Swapping residues in a minibinder against a Nocardioides IrrE N-terminal-like domain-containing protein

Target sequence: MVSRWNPWRAVARRPDVTVVFDDPGEGNVGILDLRTRTITLCPTLLQDERRSTLTHELVHLERGSPCAPGDWEEREVARIAAGRIIPLPALVEAVKWSDHLEEQALELWVDEDTVRVRLRHLTDRERAELSQARAARDGLETSDGPTLAP

Starting binder, 91 residues: LSRLTLRLLEIIRERLRRVQERHPLTASELEEIALDQLKRIDYNVAAEEEGENFIIRLIAPDGRQERIEVPRTSSSEEIVRRIEEALRKLQ

This is the structural model for those sequences.
């Protein structure tokens, strides 16, 4: 059995990495110092935000890339992190549960932005699978609540 | 500890026991079973094997952590007792 991605397990397996709970500064929710290999997480984050932020910083660490707002690398890191913490089977189940982003994020135990990034970067195959899942759910809803056909 | 937390611990104990009836428990199974329940009170769990022991880390909502070290052969009851002890410290 293969366990799902867990950012806290990933940190525990890297003894050279330090995670501290402190104000990252400048309105950030988390920051990585590549030189000291220290990840700083804002202590006011909720657990879903914390899991999402930690995963994002771990991807920066793995890629050896500094945090730089607004560049291509930051978007690539966000894409990889979202895909890692939200595997397709989990995303399919969350979408079958609800079309509301907030409810999907609660189900997936990540922040809403992470779900938004995941959905923005679907492959054609993934998009088709989600579309099929929504259609199957809506088919059940339609047969439970009939309407007059034109 | 809340009544919800005590119920979550009982579910963990029961599921660990059922796994142990089939085969020796792995750290991955321990982590998954504990995390599935303790996430409901906003805790994170990481578990791994280190030598003869499981190393279990509980991460509280405020970021404080407790480290539990138990023999890999520990019963479900002993593992859960150690988790409960750690949760009481993190309160």

All structures and binding effects here, however believable, are computed and not measured.

The first design carries p.Ala60Glu, in the binder's second strand, where the alanine's backbone hydrogen-bonds to target Gln47. The swap is predicted to weaken binding, and the starting binder remains the working design. No reliable complex emerges, so the cause is uncertain; a long, charged side chain may fit poorly here.

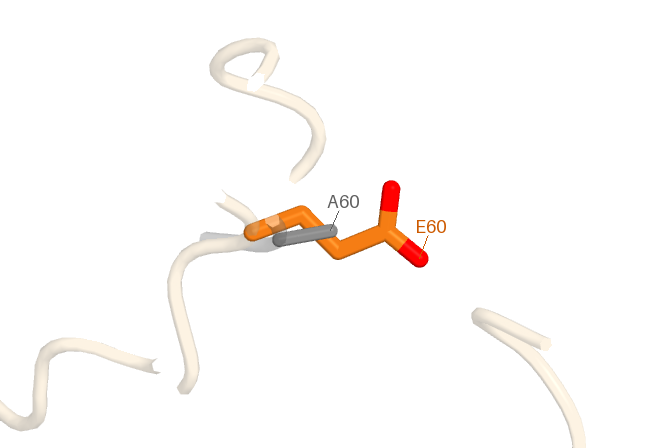
In p.Ala60Glu no target residue is near enough to draw; close-ups show the old side chain in gray, the new in orange and target residues in blue. The close-ups each come from a single predicted structure, whose polar contacts are dashed; a bond that most other predictions lack is treated as absent in the text.

Next door, p.Ile59Leu alters a side chain that rests against target Trp8. This design ranks lower and is dropped. It cannot be placed on the target with confidence. Leucine is just as hydrophobic, which suggests that isoleucine's shape matters.

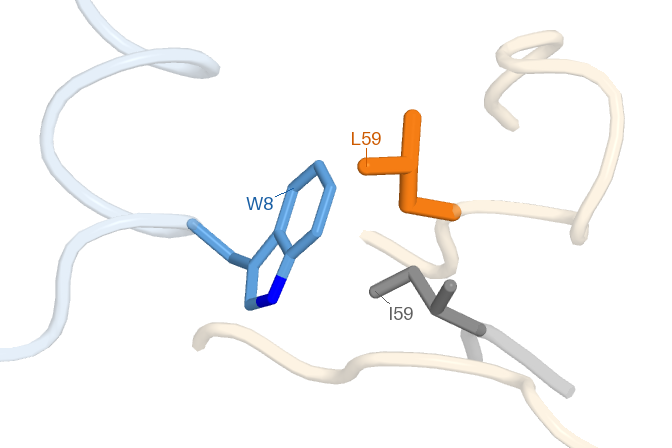
The p.Ile59Leu swap with target Trp8.

In the binder's second helix, p.Leu35Gln replaces a leucine lying against target Trp109. Predicted affinity rises, and this becomes the working design. Gln35 keeps the tryptophan contact, while binder Arg57 now reaches target Ala12. A polar side chain may suit a spot close to the target's polar loop residues, though the contacts do not settle the cause.

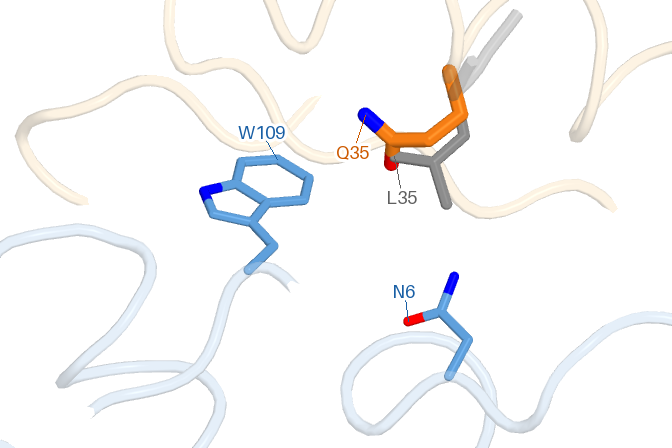
The p.Leu35Gln swap with target Asn6 and Trp109.

On the same helix, p.Glu32Asp shortens a residue that only grazes target Met1. Predicted binding is essentially unchanged, and Glu32 stays. The aspartate sits more fully against Met1 and keeps the negative charge, so either acid seems acceptable at this stage.

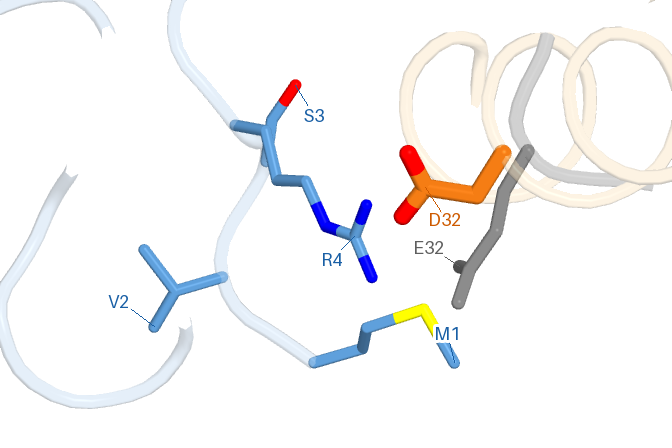
The p.Glu32Asp swap with target Met1, Val2, Ser3 and Arg4.

Farther along the helix, p.Lys39Gln changes another residue lying against target Trp109. The design is predicted to bind much more weakly and is set aside. No dependable binding arrangement is found. Lysine offers an aromatic ring both a long hydrocarbon stem and a positive charge, and losing either could explain the drop.

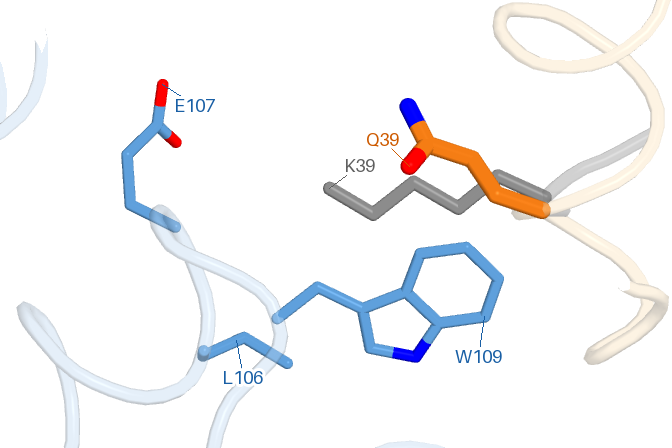
The p.Lys39Gln swap with target Leu106, Glu107 and Trp109.

The swap p.Ala47Asp falls in the binder's first strand, where the alanine just brushes target Arg9. It scores below the working design, so alanine is retained. Asp47 contacts Arg9 and forms a salt bridge with target Arg13, but binder Glu48 loses its contact with Arg9. The adjacent acids may compete for the same arginines, offsetting the new charge pair.

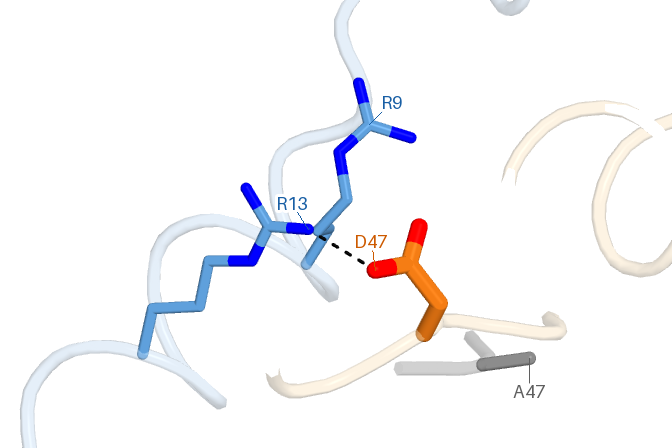
The p.Ala47Asp swap with target Arg9 and Arg13.

Back in the second helix, p.Glu31Asn replaces a glutamate that hydrogen-bonds to target Asn6 and forms a salt bridge with target Arg9. Predicted affinity falls sharply, and the swap is discarded. The model offers no trustworthy placement. Asparagine is shorter and neutral, so it probably cannot hold both partners.

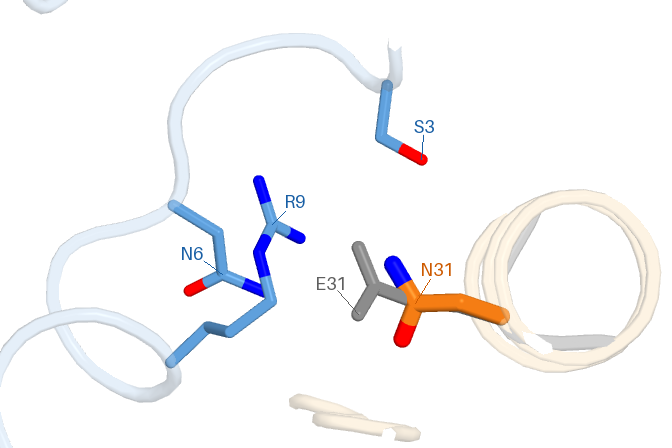
The p.Glu31Asn variant laid onto the earlier design's pose, with target Ser3, Asn6 and Arg9.

With p.Arg57Leu, a second-strand arginine that leans on target Ala12 becomes hydrophobic. The design ranks lower, and Arg57 stays. Leucine still touches Ala12, so the contacts leave the loss unexplained; arginine's length or charge may contribute.

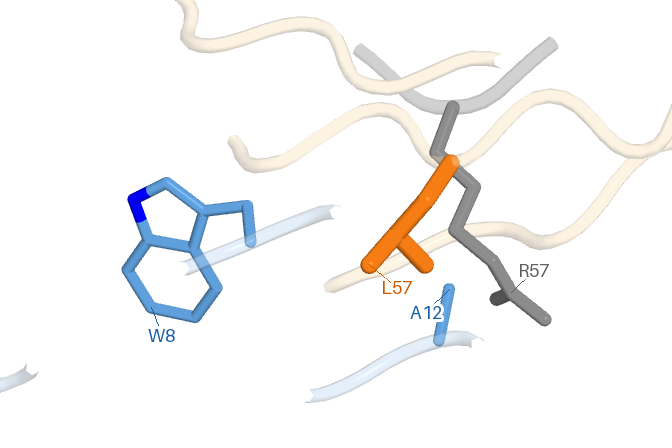
The p.Arg57Leu swap with target Trp8 and Ala12.

The swap p.Ser28Thr adds a methyl group to a second-helix serine that hydrogen-bonds to target Ser3. It scores about level with the working design and is not adopted. Threonine rests against target Met1 and Ser3 without the hydrogen bond, perhaps trading one modest interaction for another.

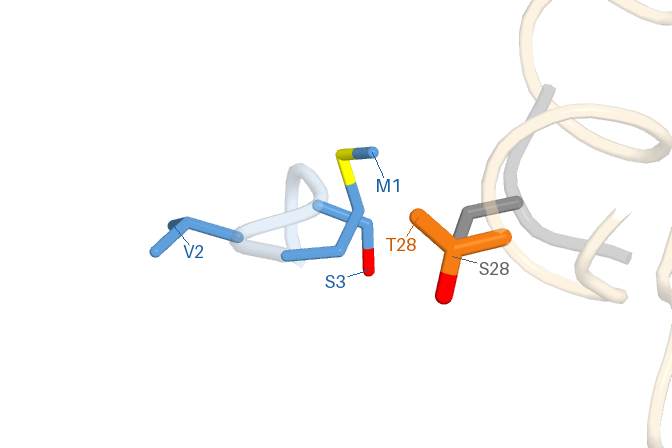
The p.Ser28Thr swap with target Met1, Val2 and Ser3.

In the binder's third helix, p.Arg81Glu reverses the charge of a residue with no lasting target contact. Predicted affinity holds about steady, and Arg81 is kept. The glutamate also stays clear of the target, which likely explains the indifference.

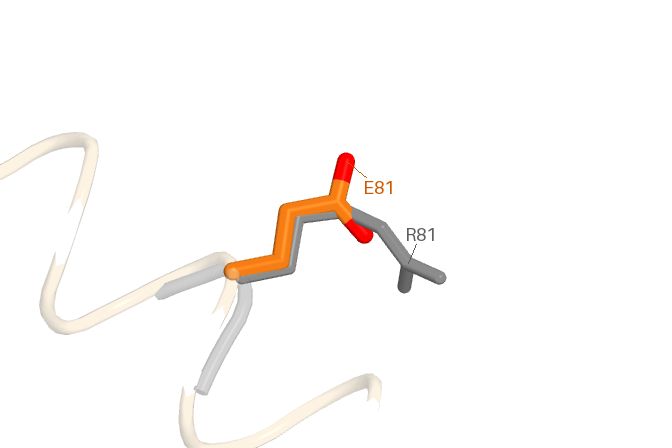
The p.Arg81Glu swap, with no target residue near enough to draw.

The p.Ile59Leu swap returns, now alongside Gln35, with the isoleucine still resting on target Trp8. It is predicted to weaken binding greatly and is dropped again. This time leucine is modelled in contact with Trp8, so touching the ring is evidently not enough. Isoleucine branches closer to the backbone, which may favor both the strand and a snug fit.

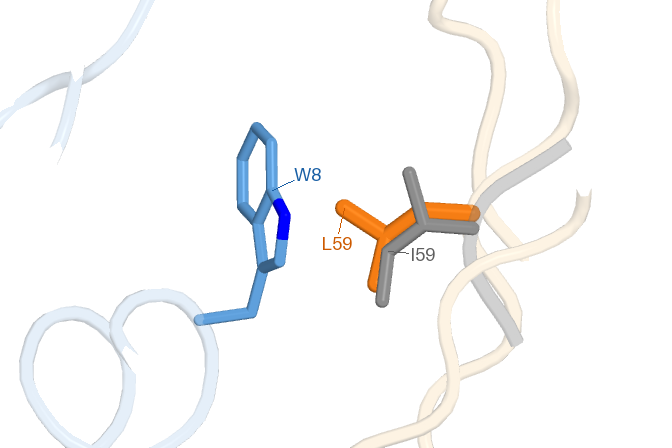
The p.Ile59Leu swap in the Gln35 background, with target Trp8.

In the first strand, p.Asn44Asp puts a charge on a residue that touches target Trp8 and Trp109 and hydrogen-bonds to target Gln47 and Arg51. The design is predicted to bind more tightly and becomes the working design. Asp44 gives up Trp109 and Arg51, but hydrogen-bonds to Trp8 and Gln47, sits against both, and forms a salt bridge with target Arg50. A negative charge of nearly the same shape probably suits this arginine-rich patch.

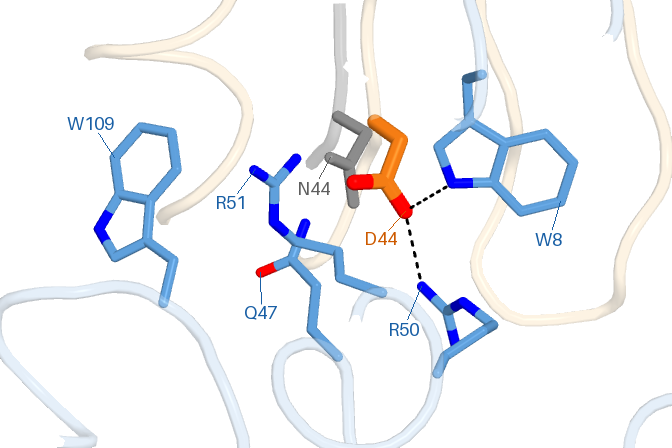
The p.Asn44Asp swap with target Trp8, Gln47, Arg50, Arg51 and Trp109.

The next design, p.Gln35Asp, revisits the helix position that lies against target Trp109. It ranks about the same, so Gln35 remains. Aspartate exchanges the tryptophan contact for a hydrogen bond to target Gln47 and a salt bridge with target Arg51. Binder Asp42 gains contact with target Leu46, and binder Lys39 meets Gln47 but also nears the like charge of target Arg4. These gains and costs may cancel.

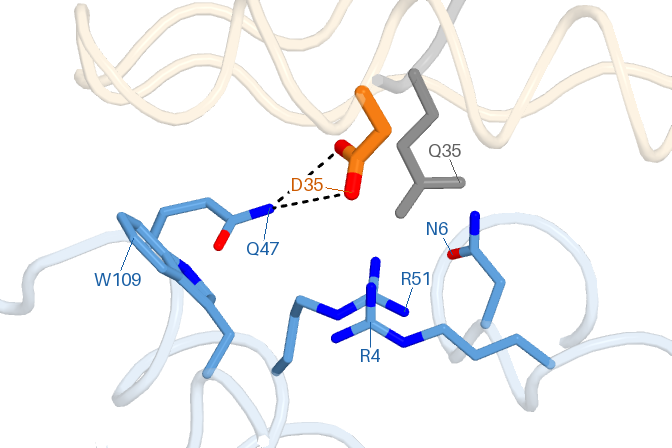
The p.Gln35Asp swap with target Arg4, Asn6, Gln47, Arg51 and Trp109.

The swap p.Glu31Val puts a branched hydrophobic residue in place of the glutamate that bonds to target Asn6 and Arg9. It scores far below the working design and is rejected. No convincing complex is obtained. Valine can supply neither the hydrogen bond nor the salt bridge, and it is also less suited to a helix.

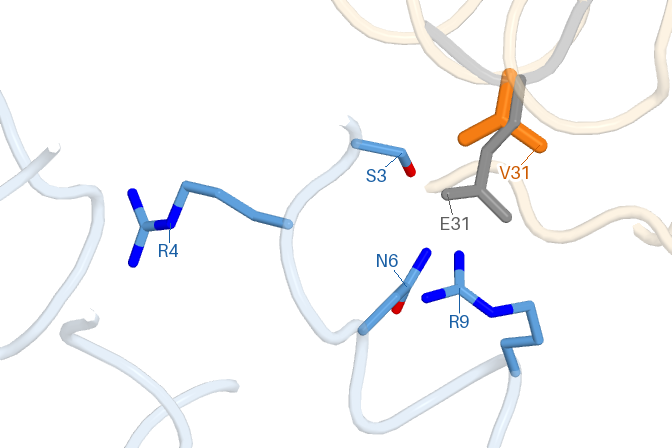
The p.Glu31Val variant laid onto the earlier design's pose, with target Ser3, Arg4, Asn6 and Arg9.

At the same position, p.Ala is the replacement: p.Glu31Ala trims the partner of target Asn6 and Arg9 to a methyl group. Predicted affinity falls steeply, and Glu31 stays. Alanine makes no consistent target contact. Since it is small and comfortable in helices, the likeliest reason shared by the asparagine, valine and alanine results is the loss of glutamate's long-reaching carboxylate.

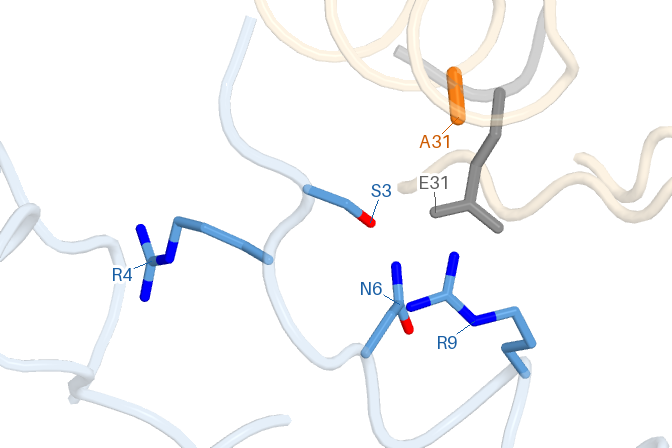
The p.Glu31Ala swap with target Ser3, Arg4, Asn6 and Arg9.

In the loop before the first strand, p.Asp42Asn neutralizes a residue that now only skims target Gln47 and Arg50. The swap is predicted to strengthen binding and joins the working design. Asn42 hydrogen-bonds to the backbone of target Leu45 and Gln47, rests against Leu46, and bonds to Arg50 through its own backbone. Elsewhere, binder Glu32 gains a salt bridge with target Arg4, and binder Glu32 and Asp36 both reach Trp109. Unlike aspartate, asparagine can donate side-chain hydrogen bonds to backbone carbonyls, which may seat this loop better.

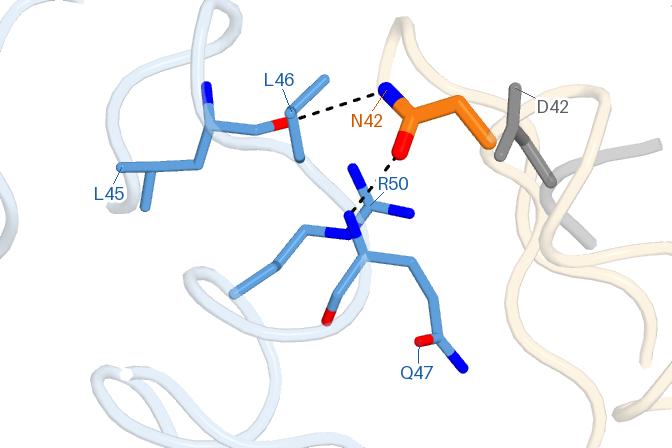
The p.Asp42Asn swap with target Leu45, Leu46, Gln47 and Arg50.

The best design overall is p.Leu35Gln/p.Asp42Asn/p.Asn44Asp, which ranks far above the starting binder and has a confidently predicted interface.

Final sequence: LSRLTLRLLEIIRERLRRVQERHPLTASELEEIAQDQLKRINYDVAAEEEGENFIIRLIAPDGRQERIEVPRTSSSEEIVRRIEEALRKLQ

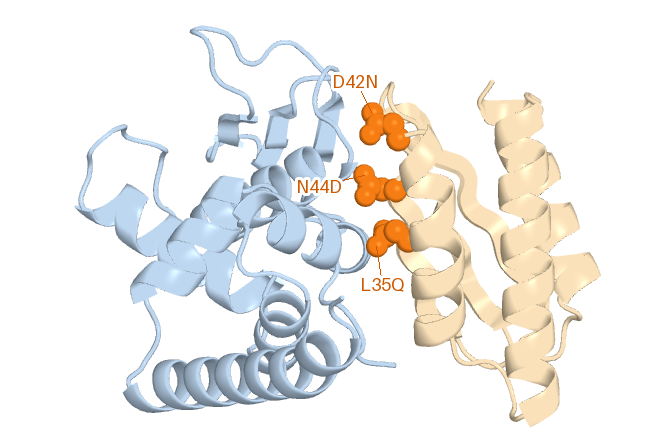
The final complex, with the target in pale blue, the binder in pale orange and the side chains that differ from the start as orange spheres.

For this target, the predictions favor a binder that places acids against particular arginines and fits closely around the tryptophans. In the helix, they call for glutamate at 31, facing target Asn6 and Arg9, and lysine at 39, against target Trp109. Position 35 fares better polar, as glutamine or aspartate, than as leucine. In the loop and strands, they favor asparagine at 42 for the target backbone around Leu45 to Gln47, and aspartate at 44 for target Trp8, Gln47 and Arg50. Isoleucine is preferred at 59, against target Trp8 and Phe21, and arginine at 57, beside target Ala12. Binder Val45, Ala46 and Glu48 also contact the target, though they were not varied.

The predictions tolerate the conservative swaps at 28 and 32 and the charge reversal at 81. They disfavor a shorter, neutral residue at 31, glutamine at 39, leucine at 57 or 59, and extra acids at 47 or 60, even where a new salt bridge appears.